The target is threonine-phosphate decarboxylase from Tumebacillus.

Target sequence: MARHGGNLQAASELYGLPCEQFLDFSANINPFGPPSSVLQAILHGVESVVHYPDPDASDLHQALAEKAGLPASHVLAGNGAAELLFAIFHALKPQRVGLLQPCFAEYAEAAKDAELVSVWARAEEDFLPAKPELLAVCRQVDVFVIASPNNPNGRVVPLEWLAEMADVLASRGAWLVVDEAFVDFLLDQESLHRANVILLRSLTKFYAIPGLRLGYLLAEPELVERVKRELPPWSVNVLAQLAGKAGLQDTAFATRILAWLAEERPFLAESLKELGATVYSGEVNFILFHVPLPDLAERLGRRGILIRSCADYPGLGEGFYRVAVRMRAENLQLLQVMKEEIACHTFS

Starting minibinder sequence: DDDDDDSARDFAREALRLIAAILDRPDDDDDDDDDDQDENNKDAEFFLKKLRKFVRPFRKGRRNGENNEEPFKDAFRQLRDELLSRLDEGKDS

Predicted complex (target, then binder):
Amino acid sequence: MARHGGNLQAASELYGLPCEQFLDFSANINPFGPPSSVLQAILHGVESVVHYPDPDASDLHQALAEKAGLPASHVLAGNGAAELLFAIFHALKPQRVGLLQPCFAEYAEAAKDAELVSVWARAEEDFLPAKPELLAVCRQVDVFVIASPNNPNGRVVPLEWLAEMADVLASRGAWLVVDEAFVDFLLDQESLHRANVILLRSLTKFYAIPGLRLGYLLAEPELVERVKRELPPWSVNVLAQLAGKAGLQDTAFATRILAWLAEERPFLAESLKELGATVYSGEVNFILFHVPLPDLAERLGRRGILIRSCADYPGLGEGFYRVAVRMRAENLQLLQVMKEEIACHTFS
Amino acid sequence: DDDDDDSARDFAREALRLIAAILDRPDDDDDDDDDDQDENNKDAEFFLKKLRKFVRPFRKGRRNGENNEEPFKDAFRQLRDELLSRLDEGKDS
């Protein structure tokens, strides 16, 4: 069973259509693809694969540090944010881990040796968590992992809430991990910096390079060094180092993505509401919604359109779906097919 | 509250559209060299940083219960006017 979106091969086998016939709204990847600056860096550097990369990834770390406005000692790149997530748990070895549910499934997998203590954000409250519940769990756990913006709903946790959580955790020698994998899609990118806070980030969604496996974390130097000891040498491949540096330096691309999202997300969210969906509040390049049609994802898949059924997320059930925001023409195709399938169900 | 959020989102959307338009300003007729695109990229970066700085204080002011709407709207109008002026510098003169 696929726990993640974006598996075109599995979709092809399930629906009997060639991979190239699918419009994929199930993976939260920017629809522009990698900018030419990134593609050229890969092409120019492709012959470098015959050599081991810079073991310290110095140029990449410098570029990440400059973007973050921090010294390079506060930065650690990894073979995707997933490698770093597991390295954090190996370094910290928590016995109890707090989560804000529903959330990305890999947090629980990384914490599989710990007791999970969950705070539940509920659909009836537009997935707005209760701050007192967050703080109560912070008094009980060794690590709290929270995503902001969150997968699957796109909610952003207020910075002051994160600060209060971090302070409660710090008073007990505990840590806050904030997954900021989608932060580059926010215009307001203010992030929390504390001695007990690790920020996890990704370059794969915003720059459309998921195949290169590139993420990083920000933390105080002592915590960076603690996590670094859990990484193998050369964890970041040479092409990822080159691509990441080029993407970070391409501010024109970042501007175009932010401008596109500012127009397209409201359009898609309102259009989904006009079709009768309940659309939940959020930001960034995906939208969580509910339609009382439990086989909608299958109906769309037969029409060559992939969306993410969210029935497998803890705290969610049938009728919850997530779609990436894509280009206008693709969004219009999605909306037309959804309209037809919803109308077909209503009259049947 | 919702009205103020809608106004700030509308302004941010308009500002981003204008900043993206700076990226697409035509080359001057000197040649095919990439210097004009570098200037467009630098201008867009400057205004994007400026926009990000404007958005942050607006959210803080609202959260503290203080209505700073008039100075905030003046700052947004000034930013928009700067963007429009920068776009007009690429036209006939």

All structures and binding outcomes described here are computational predictions, and none has been measured.

The first candidate, Ala12Lys + Ala20Leu + Glu45Gln + Arg59Phe, had a much lower predicted affinity than the starting design. On the binder's first helix, Ala12 had grazed the target's Leu187, and Ala20 its Thr255 and Ala259. On the second helix, Glu45 had rested against target Thr251, while Arg59 formed salt bridges with target Asp188 and Glu283. The candidate could not be placed reliably on the target. Phenylalanine cannot make those salt bridges, and the larger side chains at 12 and 20 may have been crowded, but no single replacement could be blamed.

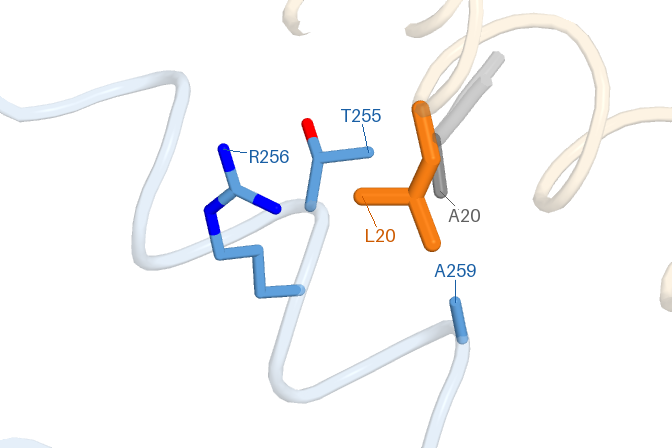
Ala20Leu beside target Thr255, Arg256 and Ala259, with the old side chain in gray, the new one in orange and the target's residues in blue. Dashes in these pictures mark polar contacts in a single prediction; only those that persist from model to model count as bonds in the text.

With Arg52Trp, on the second helix, binding was predicted to weaken sharply relative to the starting design. The arginine had lain against target Leu187 and hydrogen-bonded to the backbone of Leu186 and Leu187, and with tryptophan no convincing complex emerged. Arginine's flexible chain ends in several hydrogen-bond donors, well suited to the exposed carbonyls of a loop. A rigid indole probably could not reproduce that reach and geometry.

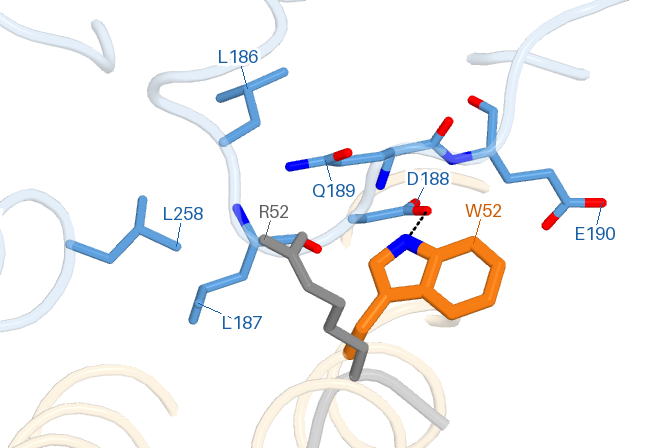
Arg52Trp with the target's Leu186 to Glu190 loop and Leu258.

After Leu16Phe + Arg52Gln + Arg63Ala, the modelled interface was far less stable than that of the starting design. Leu16, on the first helix, had sat among the target's Leu187, Leu258 and Ala259, and Arg63, on the second, had paired with target Glu160. No dependable binding mode was found. The candidate had put a ring into a hydrophobic patch, shortened the side chain that held the target's backbone and removed a salt bridge, any of which could have mattered.

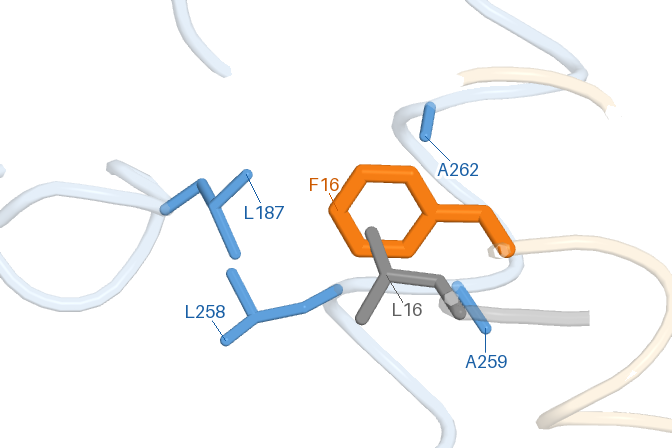
Leu16Phe with target Leu187, Leu258, Ala259 and Ala262.

Next came Leu23Met + Glu45Leu + Leu48Phe, which was expected to bind much worse than the starting design. Leu23, late in the first helix, had fitted against the target's Ala252, Thr255 and Arg256, while Leu48 and Glu45 on the second helix met target Leu258 and Thr251, respectively. The candidate's position on the target was again uncertain. Both leucine replacements were still hydrophobic, so if they were responsible, shape was the likely problem.

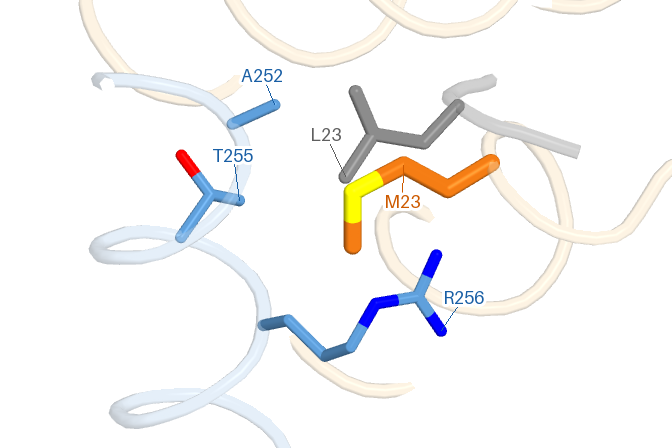
Leu23Met with target Ala252, Thr255 and Arg256.

Lys60Arg, on the second helix, gave a predicted affinity similar to that of the starting design and was not kept. Arginine made the same salt bridge to target Glu190 that lysine had, suggesting that either positive side chain would serve. Elsewhere, binder Arg52 lost its hydrogen bond to the backbone of target Leu186, without evident cost.

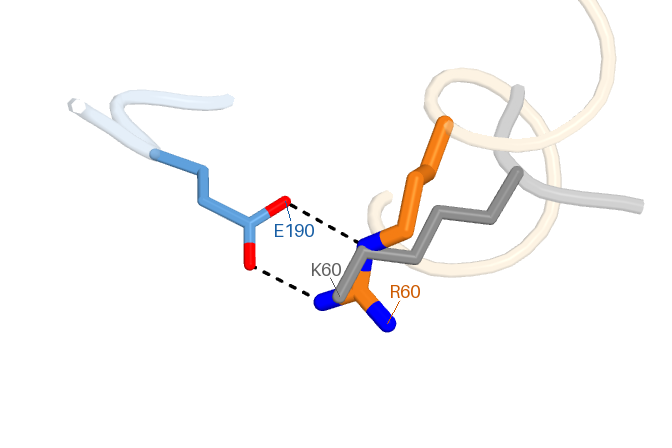
Lys60Arg with target Glu190, the old binder laid onto the new pose.

For Glu45Leu alone, computed binding was essentially unchanged, so the starting design remained the best design so far. Leucine leaned on target Thr251 just as glutamate had, and the bond from binder Arg52 to target Leu186 again dropped out. Position 45 apparently did not need its charge. This also shifted suspicion for the fourth candidate toward Leu23Met and Leu48Phe.

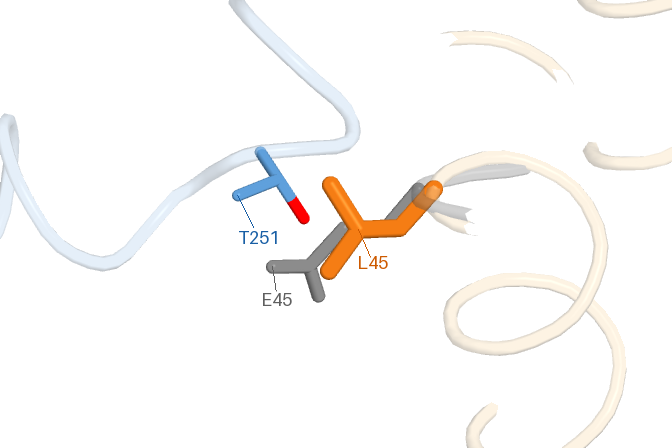
Glu45Leu beside target Thr251.

The interface after Phe54Leu + Arg56Ile + Lys60Arg + Phe72Tyr was predicted to be more stable, and this candidate became the best design so far. On the second helix, Arg56 had formed a salt bridge with target Glu190. Isoleucine gave that up but lay against both Asp188 and Glu190, while Arg60 maintained the charge pairing with Glu190. Binder Val55 also gained a contact with target Leu187. Neither position 54 nor position 72, on the third helix, touched the target consistently before or after. The second helix may have settled more snugly against the target's loop, though the gain could not be assigned to one replacement.

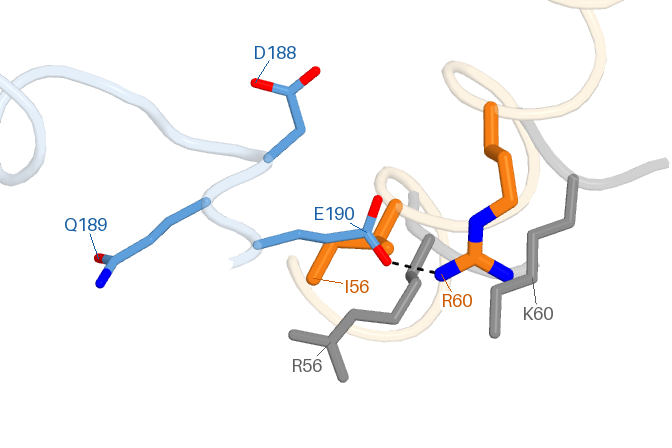
Arg56Ile and Lys60Arg with target Asp188, Gln189 and Glu190.

Leu23Trp was expected to bind far less well than the best design so far. Where leucine had touched the target's Ala252, Thr255 and Arg256, tryptophan shifted to Thr251, Ala252 and Thr255. New hydrogen bonds appeared, from binder Arg13 to the backbone of target Ala262 and from binder Glu45 to target Thr251, but binder Leu48 lost its contact with target Leu258. The large ring seems to have disturbed the seating of both helices, and the added polar contacts did not compensate.

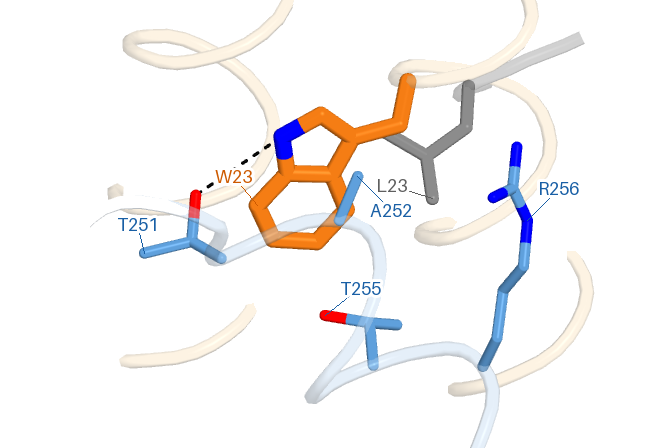
Leu23Trp with target Thr251, Ala252, Thr255 and Arg256.

Ala20Val raised the predicted affinity over the best design so far and was carried forward. Alanine, on the first helix, had only brushed target Thr255 and Ala259. Valine's contact was still light but extended to Arg256. Its two extra methyl groups plausibly filled a little spare room between the helices of binder and target. The larger leucine had been tried here only alongside other replacements, so the size limit remained unknown.

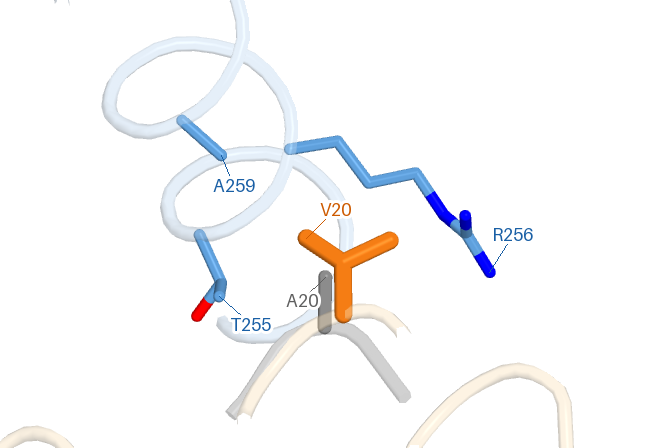
Ala20Val with target Thr255, Arg256 and Ala259.

With Arg25Gln + Pro26Ser + Leu87Val, predicted binding stayed about level with the best design so far, and the replacements were dropped. Positions 25 and 26 lay in the loop after the binder's first helix, and position 87 in its third helix. None had a lasting contact with the target in either form, which fitted the lack of effect.

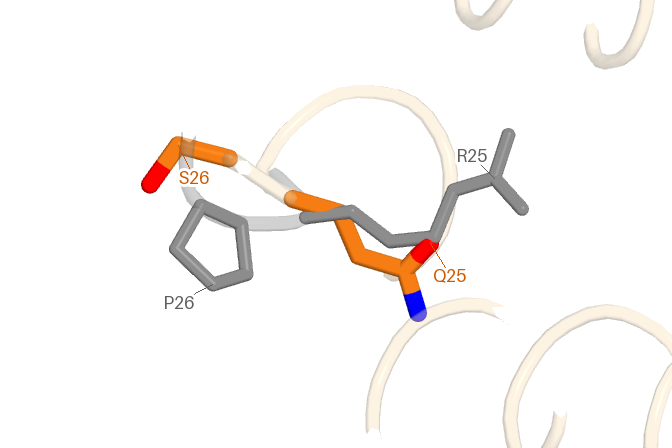
Arg25Gln and Pro26Ser, with no target residue close enough to be drawn.

Leu23Ala + Leu48Trp + Arg63Glu made the modelled interface much less stable than in the best design so far. The two leucines had covered the target helix from Ala252 to Leu258, and Arg63 had by then come to rest against target Pro158. No trustworthy arrangement of the complex was obtained. Alanine may have left a gap, tryptophan may have been too bulky, and glutamate brought a negative charge near the target's acidic Asp188 and Glu283. These possible effects could not be separated.

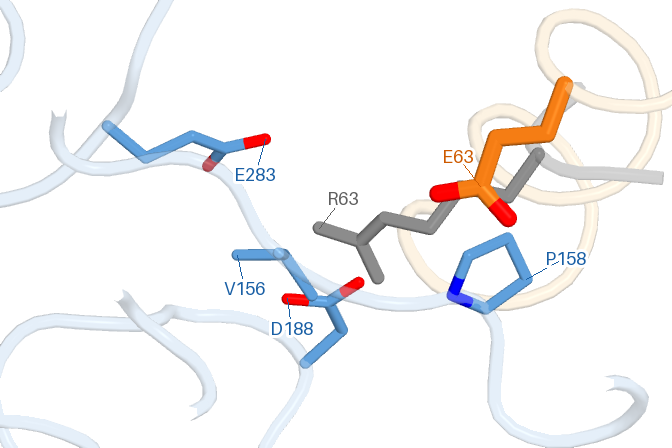
Arg63Glu with target Val156, Pro158, Asp188 and Glu283.

Leu16Val + Leu23Gln + Leu48Thr + Leu51Val was likewise computed to bind much worse than the best design so far. Val16 touched the target's Leu187 and Ala259, where leucine had touched Leu258 and Ala259. Gln23 retained only target Ala252, hydrogen-bonding to its backbone, and Thr48 exchanged the contact with target Leu258 for a hydrogen bond to Thr255. Val51, on the second helix, still reached target Leu187. Binder Val20 drew closer to target Thr255 and Arg256, and binder Arg60 met target Glu160. The likeliest reading was that smaller or polar side chains had thinned the hydrophobic center, leaving Leu258 poorly covered.

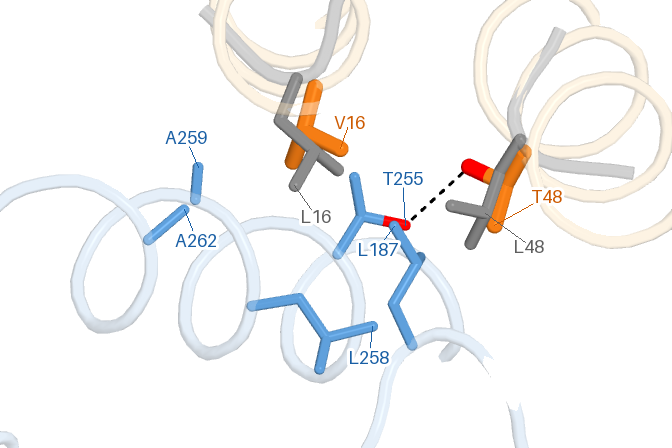
Leu16Val and Leu48Thr with target Leu187, Thr255, Leu258, Ala259 and Ala262.

Asp36Gln + Glu39Arg + Arg59Lys had a higher predicted affinity and took over as the best design so far. Positions 36 and 39, early in the second helix, made no persistent target contact before or after. Lys59 stayed against target Asp188 and kept the salt bridge to Glu283, but lost the one arginine had made with Asp188. These contacts did not explain the gain. Making the binder less negative might have helped near an acidic surface, though that was not tested separately.

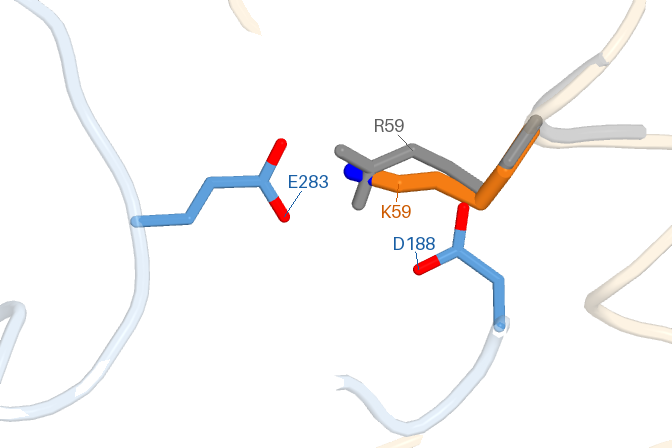
Arg59Lys with target Asp188 and Glu283.

For Leu16Trp + Ile19Phe + Leu51Gln + Lys59Gln, predicted binding fell far below that of the best design so far. Leu16 and Ile19 on the first helix had been in contact with the target helix, at Leu258 and Ala259 and at Thr255, respectively. Leu51 had covered target Leu187, and Lys59 had paired with target Glu283. The candidate found no well-defined position on the target. Crowding by the two rings, a polar group against Leu187 and the lost charge were all possible causes.

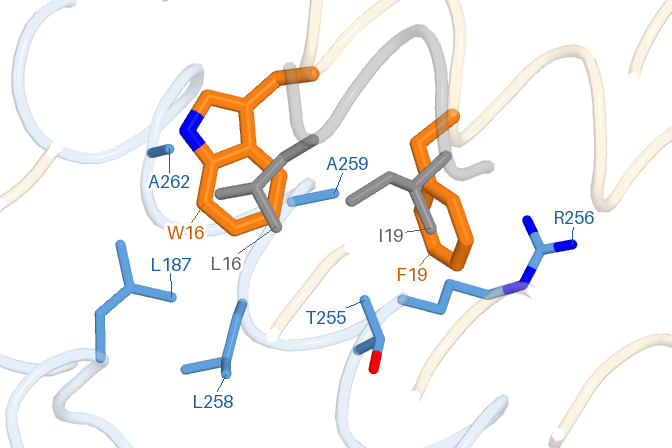
Leu16Trp and Ile19Phe with target Leu187, Thr255, Arg256, Leu258, Ala259 and Ala262.

The modelled interface after Ala8Ile + Glu45His + Ile56Arg + Glu69Ala was about as stable as that of the best design so far, and the candidate was not adopted. Position 8, on the first helix, and position 69, in a loop, stayed out of regular contact with the target. His45 met target Thr251 more fully than glutamate had. The restored Arg56 kept isoleucine's contacts with target Asp188 and Glu190 and added a hydrogen bond to the backbone of Gln189. Position 56 thus seemed to accept either residue, which cautioned against crediting isoleucine alone for the earlier gain.

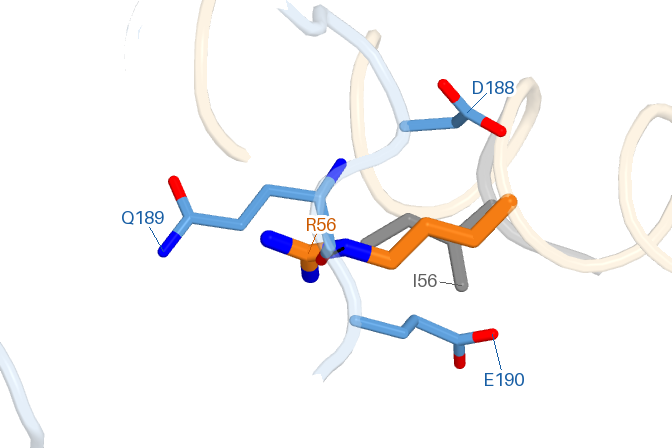
Ile56Arg with target Asp188, Gln189 and Glu190.

The best design overall carried Ala20Val + Asp36Gln + Glu39Arg + Phe54Leu + Arg56Ile + Arg59Lys + Lys60Arg + Phe72Tyr. It was predicted to bind far better than the starting design, with a confidently modelled interface.

Final sequence: DDDDDDSARDFAREALRLIVAILDRPDDDDDDDDDQQDRNNKDAEFFLKKLRKLVIPFKRGRRNGENNEEPYKDAFRQLRDELLSRLDEGKDS

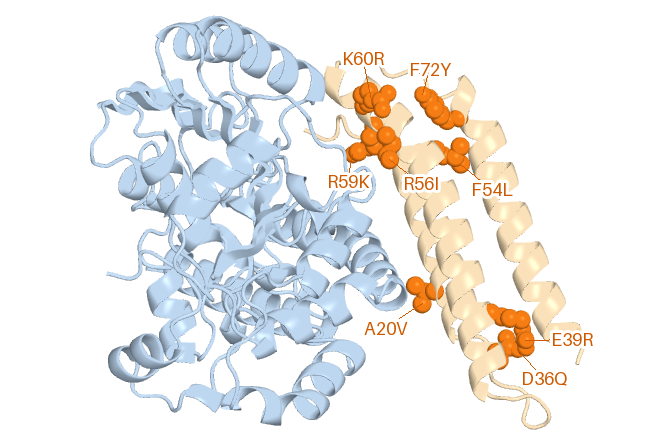
The whole final complex, with the target in pale blue, the binder in pale orange and the side chains that differ from the start as orange spheres.

For this target, the predictions favored a hydrophobic center of medium-sized aliphatic side chains. Binder Leu16, Ile19, Leu23 and Leu48 covered the target helix from Ala252 to Ala259, while Leu51 and Val55 covered target Leu187. Valine was preferred to alanine at binder position 20. Every candidate that altered Leu16, Ile19, Leu23, Leu48 or Leu51 fared much worse, whether with aromatic, smaller or polar residues or with methionine, although only Leu23Trp was tested alone.

Around that center, the predicted interface relied on complementary charges and backbone hydrogen bonds. Binder Arg52 held the backbone of target Leu186 and Leu187, and tryptophan there was strongly disfavored. Positive residues at binder positions 59, 60 and 63 met the target's Asp188, Glu190 and Glu283, with lysine or arginine acceptable at 59 and 60. The final model also placed binder Arg13 against target Ala262 and Glu263, and paired binder Arg17 with Glu263, Asp24 with Arg256 and Asn64 with Glu160, though none of these four was varied. Binder positions 45 and 56 appeared tolerant. Overall, the predictions favored preserving the leucines and the positive rim, filling spare room in small steps, and avoiding bulky rings or polar substitutes in the center.